# Antibody substitutions against a fungal CoA-binding domain

A lysine stood out at this site, set on a helix beside two tyrosines. The target was a CoA-binding domain-containing protein from Pezizomycotina, and the binder was an antibody Fv. All structures and outcomes here were computed, and none was verified by measurement.

Target sequence: METAIRTFFANPRFAVVGASSDTAKYGYKVFAWYLSHGLPVTGINPKTPTILEQQTVPGLDSLEAPSETSVSIITPPAITLKTVERAKELGIKVVWCQPGSENEEVLQFAKNNGITCIANGACVLVDGENGLKLAGRDWKL

Starting design: VH: QVQLQQWGAGLLKPSETLSLTCGVYGESVLRHPWSWVRQPPGKRLEWIGEIDQFGLTNYHPSLKSRVTISLDMSKNQFSLNLTSVTAADTAVYFCARMNERSRLSLDPWGQGTLVTVSS VL: DIQMTQSPSFVSASVGDRVTITCRASQGINRFLAWYQQKPGKAPKLVIYAASRLQSGVPSRFSGSGSGTEFTLTISSLQPEDFATYYCQHPQSYISFGQGTKLEIK

Predicted starting complex, target first:
Amino acid sequence: METAIRTFFANPRFAVVGASSDTAKYGYKVFAWYLSHGLPVTGINPKTPTILEQQTVPGLDSLEAPSETSVSIITPPAITLKTVERAKELGIKVVWCQPGSENEEVLQFAKNNGITCIANGACVLVDGENGLKLAGRDWKL
Amino acid sequence: QVQLQQWGAGLLKPSETLSLTCGVYGESVLRHPWSWVRQPPGKRLEWIGEIDQFGLTNYHPSLKSRVTISLDMSKNQFSLNLTSVTAADTAVYFCARMNERSRLSLDPWGQGTLVTVSS
Amino acid sequence: DIQMTQSPSFVSASVGDRVTITCRASQGINRFLAWYQQKPGKAPKLVIYAASRLQSGVPSRFSGSGSGTEFTLTISSLQPEDFATYYCQHPQSYISFGQGTKLEIK
């Protein structure tokens, strides 16, 4: 777990798949967490072009530097599987499945394809600041 | 360490507006989401809503039409307004911080304010 | 919305007893459950977060367990200062509290 989280926060860029403008949803809360910590983050939402005054992109294909981007995922497991399959094709090396986003098929795909997958109840809202410390990374308070 | 102090009028007549303020000491009000919670006499804790560091709110659906939670960055405070009160709004009202370091938990809490709505 | 149900509603126990309080969620909530202690006239105090992690400054006789829909708070050897009402809480979407369990000395 700690090694995977350190790897996650070692990348210079972040993305949130399932970013949301609905303040009751984890997709909003996770995206807001990155912004409030001053981390370079792209929100991914196929329908909503702007969240928290930040321009979103519709999918992983729109990321500028996918191989240098760590991806937080807040989607149902079937969508998560498609997301991680595309992540492999784009050279994304590390993903964080928020609670409820993964199933066994997602975990097996990541393992078979050399993608580091943080899962099993790990939550960036809970473990993220400690993860930043482990990676030796500064953040905005 | 962070401390919360709250104040506001404790006795209201029906149809008035409940107005409470929570002062945040030891960190910026912009660091965390902040909640209001109430407890009617002898009953469970009821979450009212929260305001986050971007000034966006999330209210319990049963209260959404009557609740406003606001930030005052210059005073490092946040506030609760609840309009059109009735006897059912009689409760002890608490402010609390949603502490990420306490893993999505409310900590610390303010001291509580008893608000009584007369008949 | 997710409903939190506590049992029992009331516990009468002696100093030194082992006490277990249960909280059940209407849907799976993973490990995202907190336990609070509230004494009369006081604000709640966080005891356990993330189902099983002890908050700083809380005595080690308190422990939590569970995941999914069933959770327990255990006090391994009850002390006089432990008499209070205990609430469980889930922080997703709209924060939900259990109805409380009042713990009294026999």

Numbering ran sequentially along each chain. Binder residues are marked heavy or light, and unmarked residues belong to the target. The starting design served as the first running best.

## 1. Light Gln92 to Leu

Light Gln92, in CDR-L3, lay against Tyr26. In this binder, Leu was predicted to boost binding, and it was carried forward. It kept the Tyr26 contact, probably offering the ring a better nonpolar partner. Heavy Leu104 also moved from Leu125 to Tyr26, while heavy Arg103 gained a backbone hydrogen bond with Leu125 and a salt bridge with Glu129.

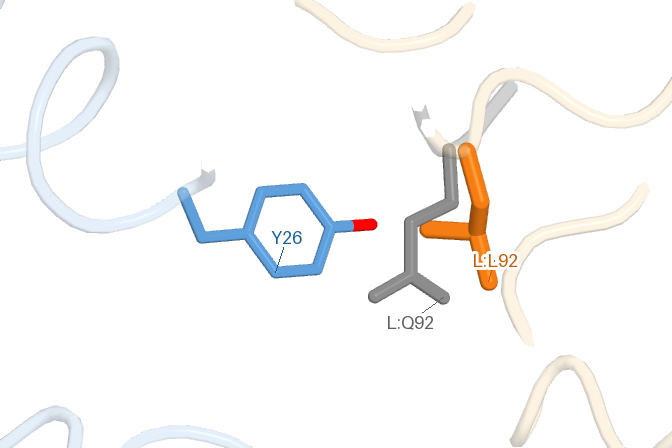
Light Gln92 to Leu beside Tyr26, with the old side chain gray, the new one orange and target residues blue. Each close-up shows one of several predicted models, with close polar atoms joined by dashes; the description keeps to bonds found in a majority of the models.

## 2. Heavy Asp52 to Tyr and Glu100 to His

Heavy Asp52, in CDR-H2, touched Tyr28 and hydrogen-bonded to it; heavy Glu100, in CDR-H3, only grazed Glu129. Carrying Tyr and His, the binder was expected to attach far less firmly, and both were dropped. No reliable placement emerged. A bulky ring may have disrupted the Tyr28 bond, although the substitutions could not be separated.

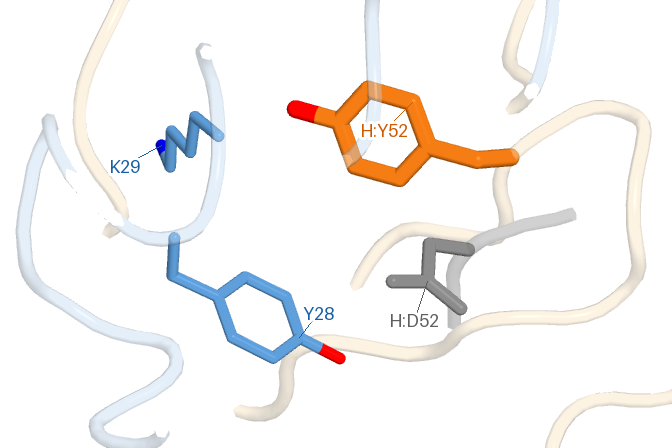
Heavy Asp52 to Tyr near Tyr28 and Lys29.

## 3. Heavy Asp52 to Phe

Heavy Asp52, the hydrogen-bond partner of Tyr28, was changed alone. Introducing Phe sharply lowered the predicted affinity, so Asp stayed. The binding arrangement was again uncertain. This position apparently needed a small hydrogen-bond acceptor, which an aromatic ring could not supply.

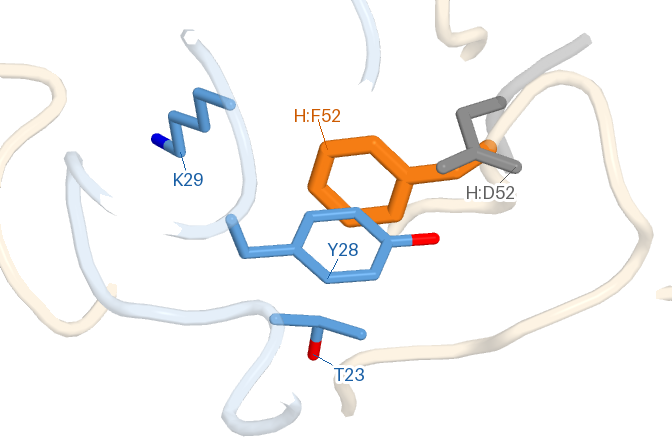
Heavy Asp52 to Phe near Thr23, Tyr28 and Lys29.

## 4. Heavy Arg103 to Tyr

Heavy Arg103, in CDR-H3, touched Leu125, shared a backbone hydrogen bond with it and paired with Glu129. Tyr, when placed in the running best, shifted modelled binding favorably and was retained.

The binder repositioned, with the ring against Cys123 and Val126 and a hydrogen bond to the Gly121 backbone, a bond light Arg31 gave up. Heavy Arg101 took over pairing with Glu129, and heavy Leu104 exchanged Tyr26 and Val126 for Lys29 and Leu125. Tyr probably suited a nonpolar patch edged by exposed backbone.

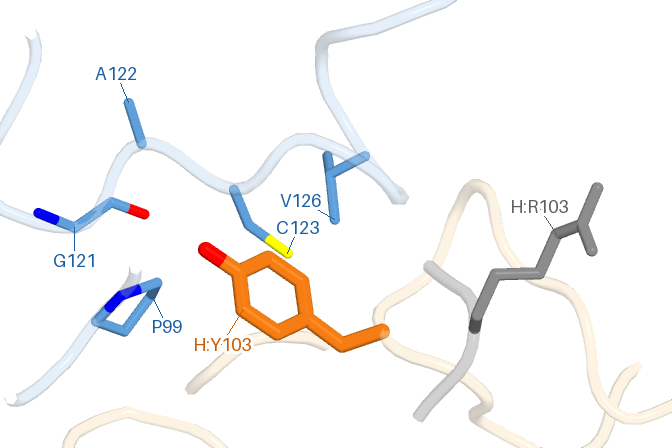
Heavy Arg103 to Tyr near Gly121, Cys123 and Val126, with the old binder laid onto the new pose.

## 5. Heavy Asp52 to Lys, heavy Leu56 to Ser and light Leu92 to Tyr

Heavy Asp52 bonded to Tyr28, heavy Leu56 rested on Thr23, Tyr28 and Leu52, and light Leu92 met Tyr26 and Lys29. In this binder, the set was predicted to reduce binding greatly, and it was discarded. The complex could not be modelled dependably. Losing heavy Asp52 was a plausible cause, but the other substitutions may have contributed.

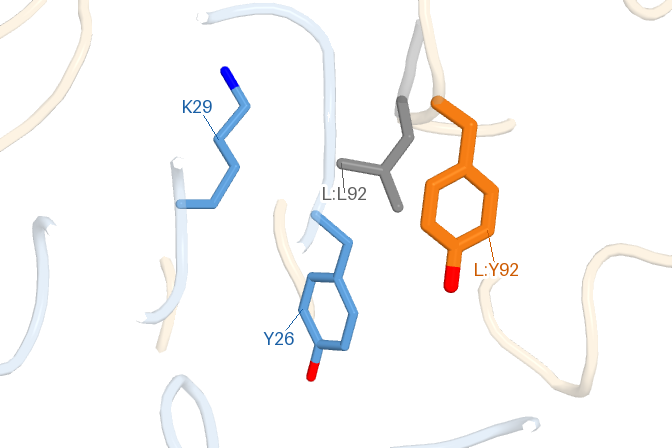
Light Leu92 to Tyr near Tyr26 and Lys29, with the variant laid onto the earlier design's pose.

## 6. Heavy Phe54 to Tyr, Leu56 to Ile and Thr57 to Ile

Within CDR-H2, heavy Phe54 covered Ala32, Leu35, Ser36 and Leu52. Heavy Leu56 touched Thr23, Tyr28 and Leu52, and the heavy Thr57 backbone bonded to Thr23. With these substitutions, the binder was expected to hold far less firmly, and none was kept. Its position was unresolved. An added hydroxyl or altered branching might have crowded this closely fitted loop.

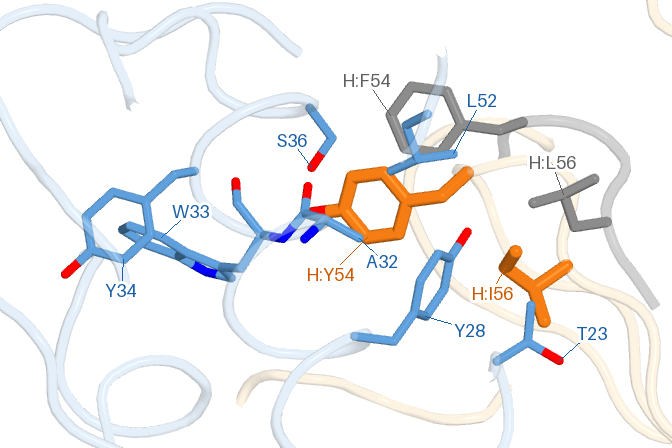
Heavy Phe54 to Tyr and Leu56 to Ile near Thr23, Tyr28, Ala32 and Leu52, with the variant laid onto the earlier design's pose.

## 7. Heavy Leu56 to Lys and light Ser93 to Asn

Heavy Leu56 lay across Thr23, Tyr28 and Leu52, while light Ser93 just brushed Ala24. Introducing Lys and Asn raised the predicted affinity, giving a new running best. Lys preserved those contacts, presumably through its hydrocarbon stem, and light Asn93 formed a backbone-to-backbone hydrogen bond with Ala24. Neither could be credited alone.

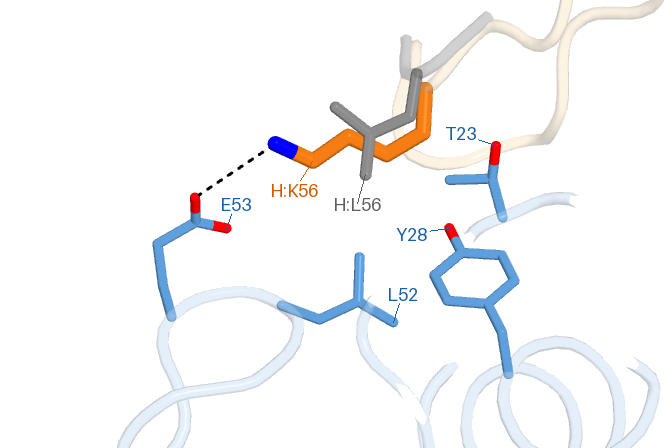
Heavy Leu56 to Lys near Thr23, Tyr28, Leu52 and Glu53.

## 8. Light Leu92 to Gln and Asn93 to Ser

Light Leu92 touched Tyr26 and Lys29, and light Asn93 made the Ala24 backbone bond. Restoring both starting residues shifted computed binding unfavorably, so the running best stood. Gln reached only Tyr26, Ser lost the bond, and light Asn30 left Pro99. A looser light-chain fit likely explained the decline.

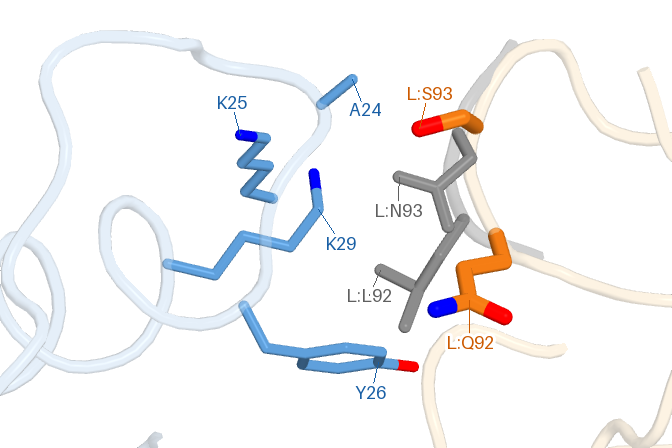
Light Leu92 to Gln and Asn93 to Ser near Ala24, Lys25, Tyr26 and Lys29.

## 9. Heavy Phe54 to Met and Arg101 to Ile

Heavy Phe54 sat on Ala32, Leu35, Ser36 and Leu52, and heavy Arg101 formed a salt bridge with Glu129. In this binder, the pair was predicted to weaken binding severely and was set aside. No trustworthy pose was found. Removing both a ring and a charge may have loosened separate anchors.

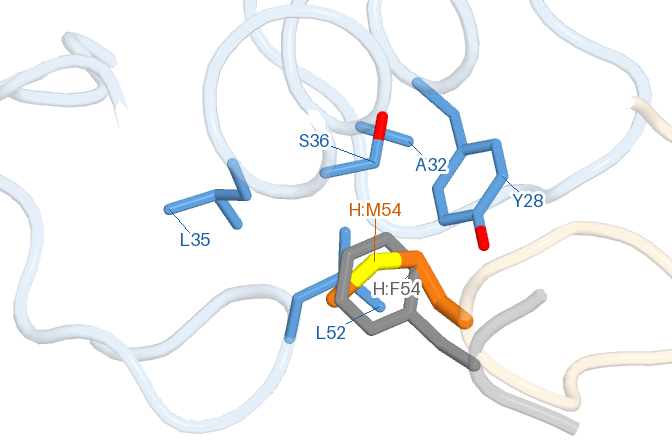
Heavy Phe54 to Met near Ala32, Leu35, Ser36 and Leu52.

## 10. Heavy Arg31 to Lys, heavy Lys56 to Ser and light Asn93 to Ala

Heavy Arg31, in CDR-H1, paired with Glu129 and touched Leu141. Heavy Lys56 spanned Thr23, Tyr28 and Leu52, and light Asn93 bonded to Ala24. Carrying these substitutions, the binder was expected to attach much less firmly, and they went no further.

Heavy Lys31 kept the salt bridge but lost Leu141, and heavy Ser56 made only a hydrogen bond to Tyr28. Light Ala93 kept the backbone bond, which therefore did not require Asn. Reduced nonpolar contact was a possible cause.

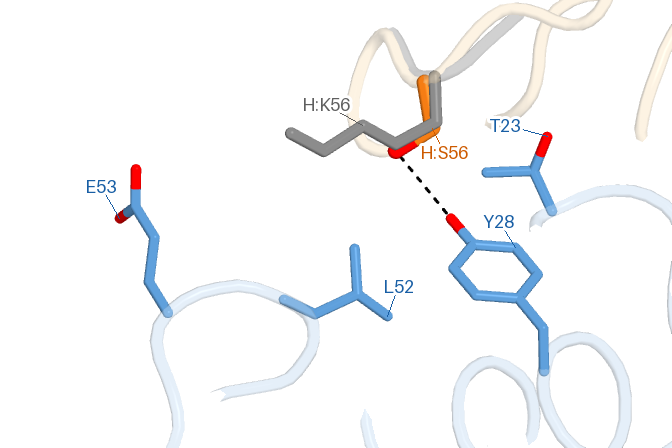
Heavy Lys56 to Ser near Thr23, Tyr28, Leu52 and Glu53.

## 11. Heavy Arg31 to Leu

Heavy Arg31 reached both Glu129 and Leu141. Introducing Leu lowered the modelled affinity, and Arg remained. Leu still touched Leu141 but could not form the salt bridge, and heavy Lys56 lost Thr23. The positive charge facing Glu129 probably mattered.

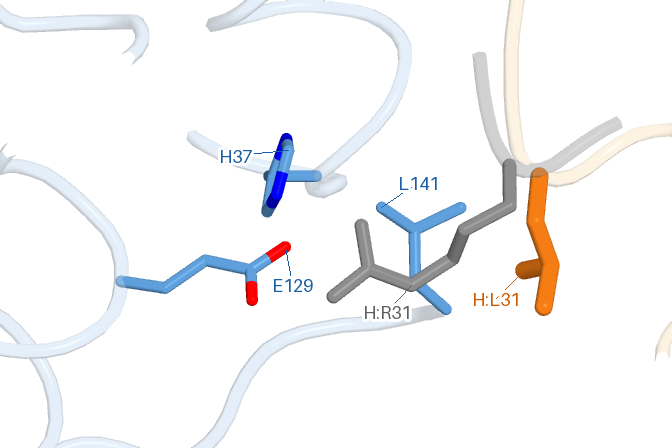
Heavy Arg31 to Leu near His37, Glu129 and Leu141.

## 12. Heavy Asn58 to Asp and light Leu92 to Phe

Heavy Asn58 touched Ala24, and light Leu92 met Tyr26 and Lys29. Placed in the running best, Asp and Phe shifted predicted binding strongly for the worse and were not adopted. Phe kept the Leu contacts, but Asp sat near the similarly charged Asp22. Heavy Thr57 lost its Thr23 bond and heavy Lys56 left Tyr28. Repulsion may have displaced CDR-H2, though an effect of Phe was not excluded.

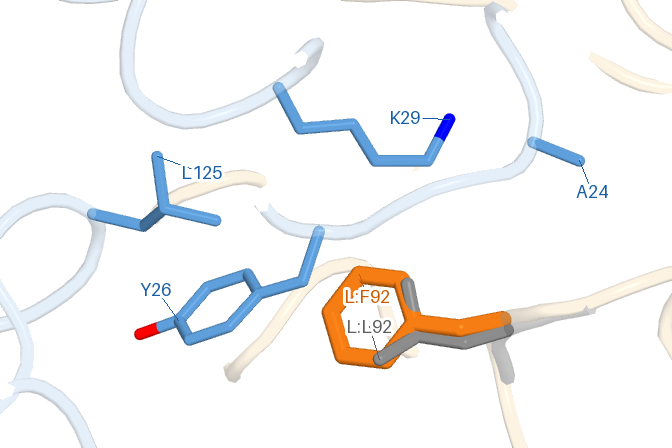
Light Leu92 to Phe near Ala24, Tyr26, Lys29 and Leu125.

## 13. Heavy Glu50 to Trp, Asn58 to Val and Tyr103 to Met

Heavy Glu50 formed a salt bridge with Lys29, heavy Asn58 touched Ala24, and heavy Tyr103 bonded to Gly121 while covering Cys123 and Val126. In this binder, the combination was computed to reduce binding, leaving the running best unchanged.

Trp lay against Thr23 and Lys29, Val against Thr23, and Met against Pro99, Cys123 and Val126. Heavy Gln53 lost its hydrogen bond and contact with Ser36, and heavy Lys56 lost Tyr28. The new nonpolar contacts apparently could not repay the missing polar ones.

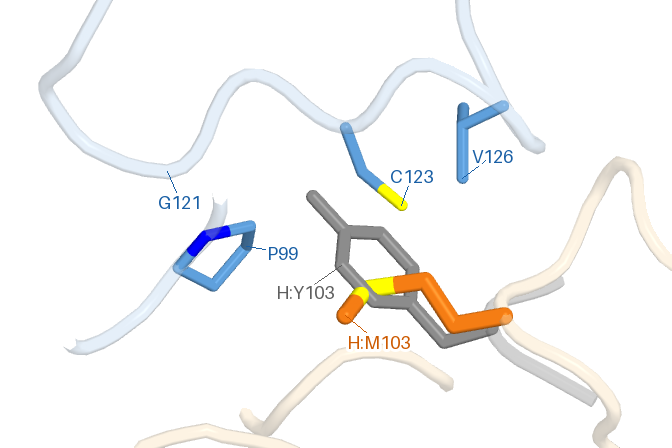
Heavy Tyr103 to Met near Pro99, Gly121, Cys123 and Val126.

## 14. Heavy Phe54 to Met

Heavy Phe54, which covered Ala32, Leu35, Ser36 and Leu52, was changed alone. Carrying Met, the binder was expected to attach less firmly, so Phe stayed. Met kept every contact except Ala32, suggesting that the ring filled this patch better. The loss was smaller than in variant 9, implying that replacing heavy Arg101 had added to the damage there.

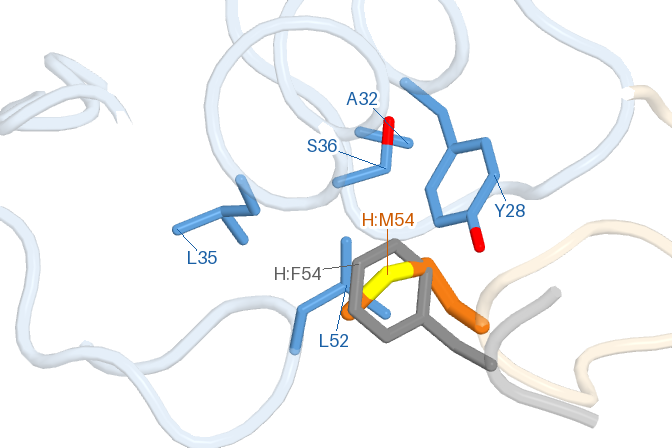
Heavy Phe54 to Met near Tyr28, Ala32, Leu35, Ser36 and Leu52.

## 15. Heavy Glu100 to Val, light Asn30 to Asp and light Arg31 to Leu

Heavy Glu100 lay against Leu125. In CDR-L1, light Asn30 touched Pro99 and light Arg31 skimmed Asn120. Introducing all three substitutions raised the predicted affinity, and they were carried forward.

Val kept the Leu125 contact, Asp met Gly100 and hydrogen-bonded to its backbone, and Leu took over Pro99, although heavy Lys56 lost Tyr28. Nonpolar side chains probably suited Leu125 and Pro99, but no contribution was isolated.

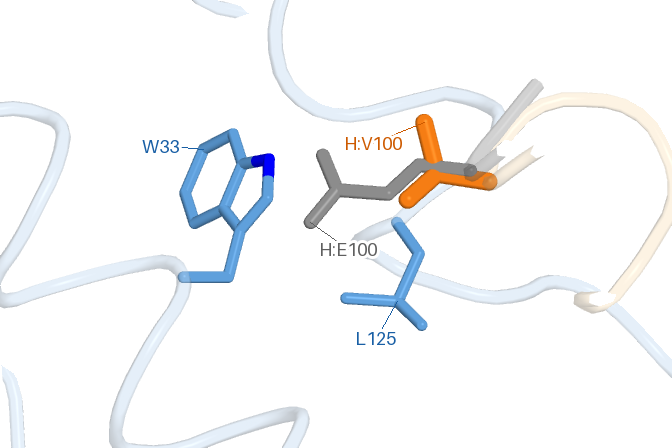
Heavy Glu100 to Val near Trp33 and Leu125.

## The resulting design

Variant 15 was the overall best, with a confidently modelled interface and far better predicted binding than the start. It carried heavy Lys56, Val100 and Tyr103, and light Asp30, Leu31, Leu92 and Asn93.

Final design: VH: QVQLQQWGAGLLKPSETLSLTCGVYGESVLRHPWSWVRQPPGKRLEWIGEIDQFGKTNYHPSLKSRVTISLDMSKNQFSLNLTSVTAADTAVYFCARMNVRSYLSLDPWGQGTLVTVSS VL: DIQMTQSPSFVSASVGDRVTITCRASQGIDLFLAWYQQKPGKAPKLVIYAASRLQSGVPSRFSGSGSGTEFTLTISSLQPEDFATYYCQHPLNYISFGQGTKLEIK

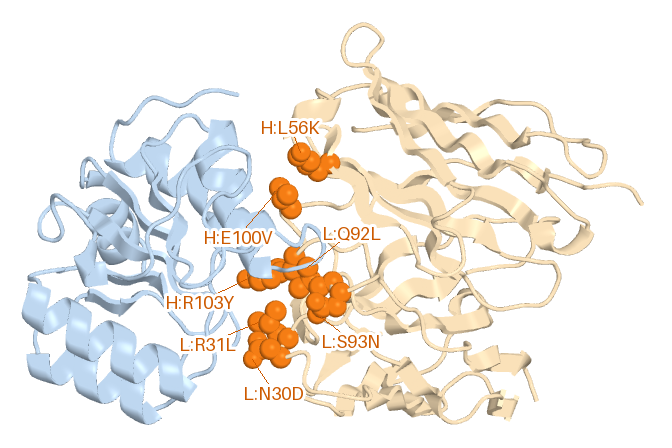
The whole final complex, with the target pale blue, the binder pale orange and side chains differing from the start as orange spheres.

## What this target wants from a binder

The predictions favored a small acceptor, heavy Asp52, at Tyr28 and an aromatic ring, heavy Phe54, over Ala32, Leu35 and Leu52. They also favored heavy Tyr103 across Cys123 and Val126 with a bond to Gly121, light Leu92 against Tyr26, and positive charges at heavy 31 and 101 facing Glu129.

With support only from combined substitutions, they favored heavy Glu50 opposite Lys29, a long side chain at heavy 56, and nonpolar residues at heavy 100 and light 31. Light Asp30 and Asn93 added bonds to the target's backbone on the same evidence.

The predictions argued against bulky replacements for heavy Asp52, removing the heavy Phe54 ring and trading salt bridges for nonpolar contact. More tentatively, they disfavored Ser at heavy 56 and a negative charge at heavy 58, near the target's Asp22.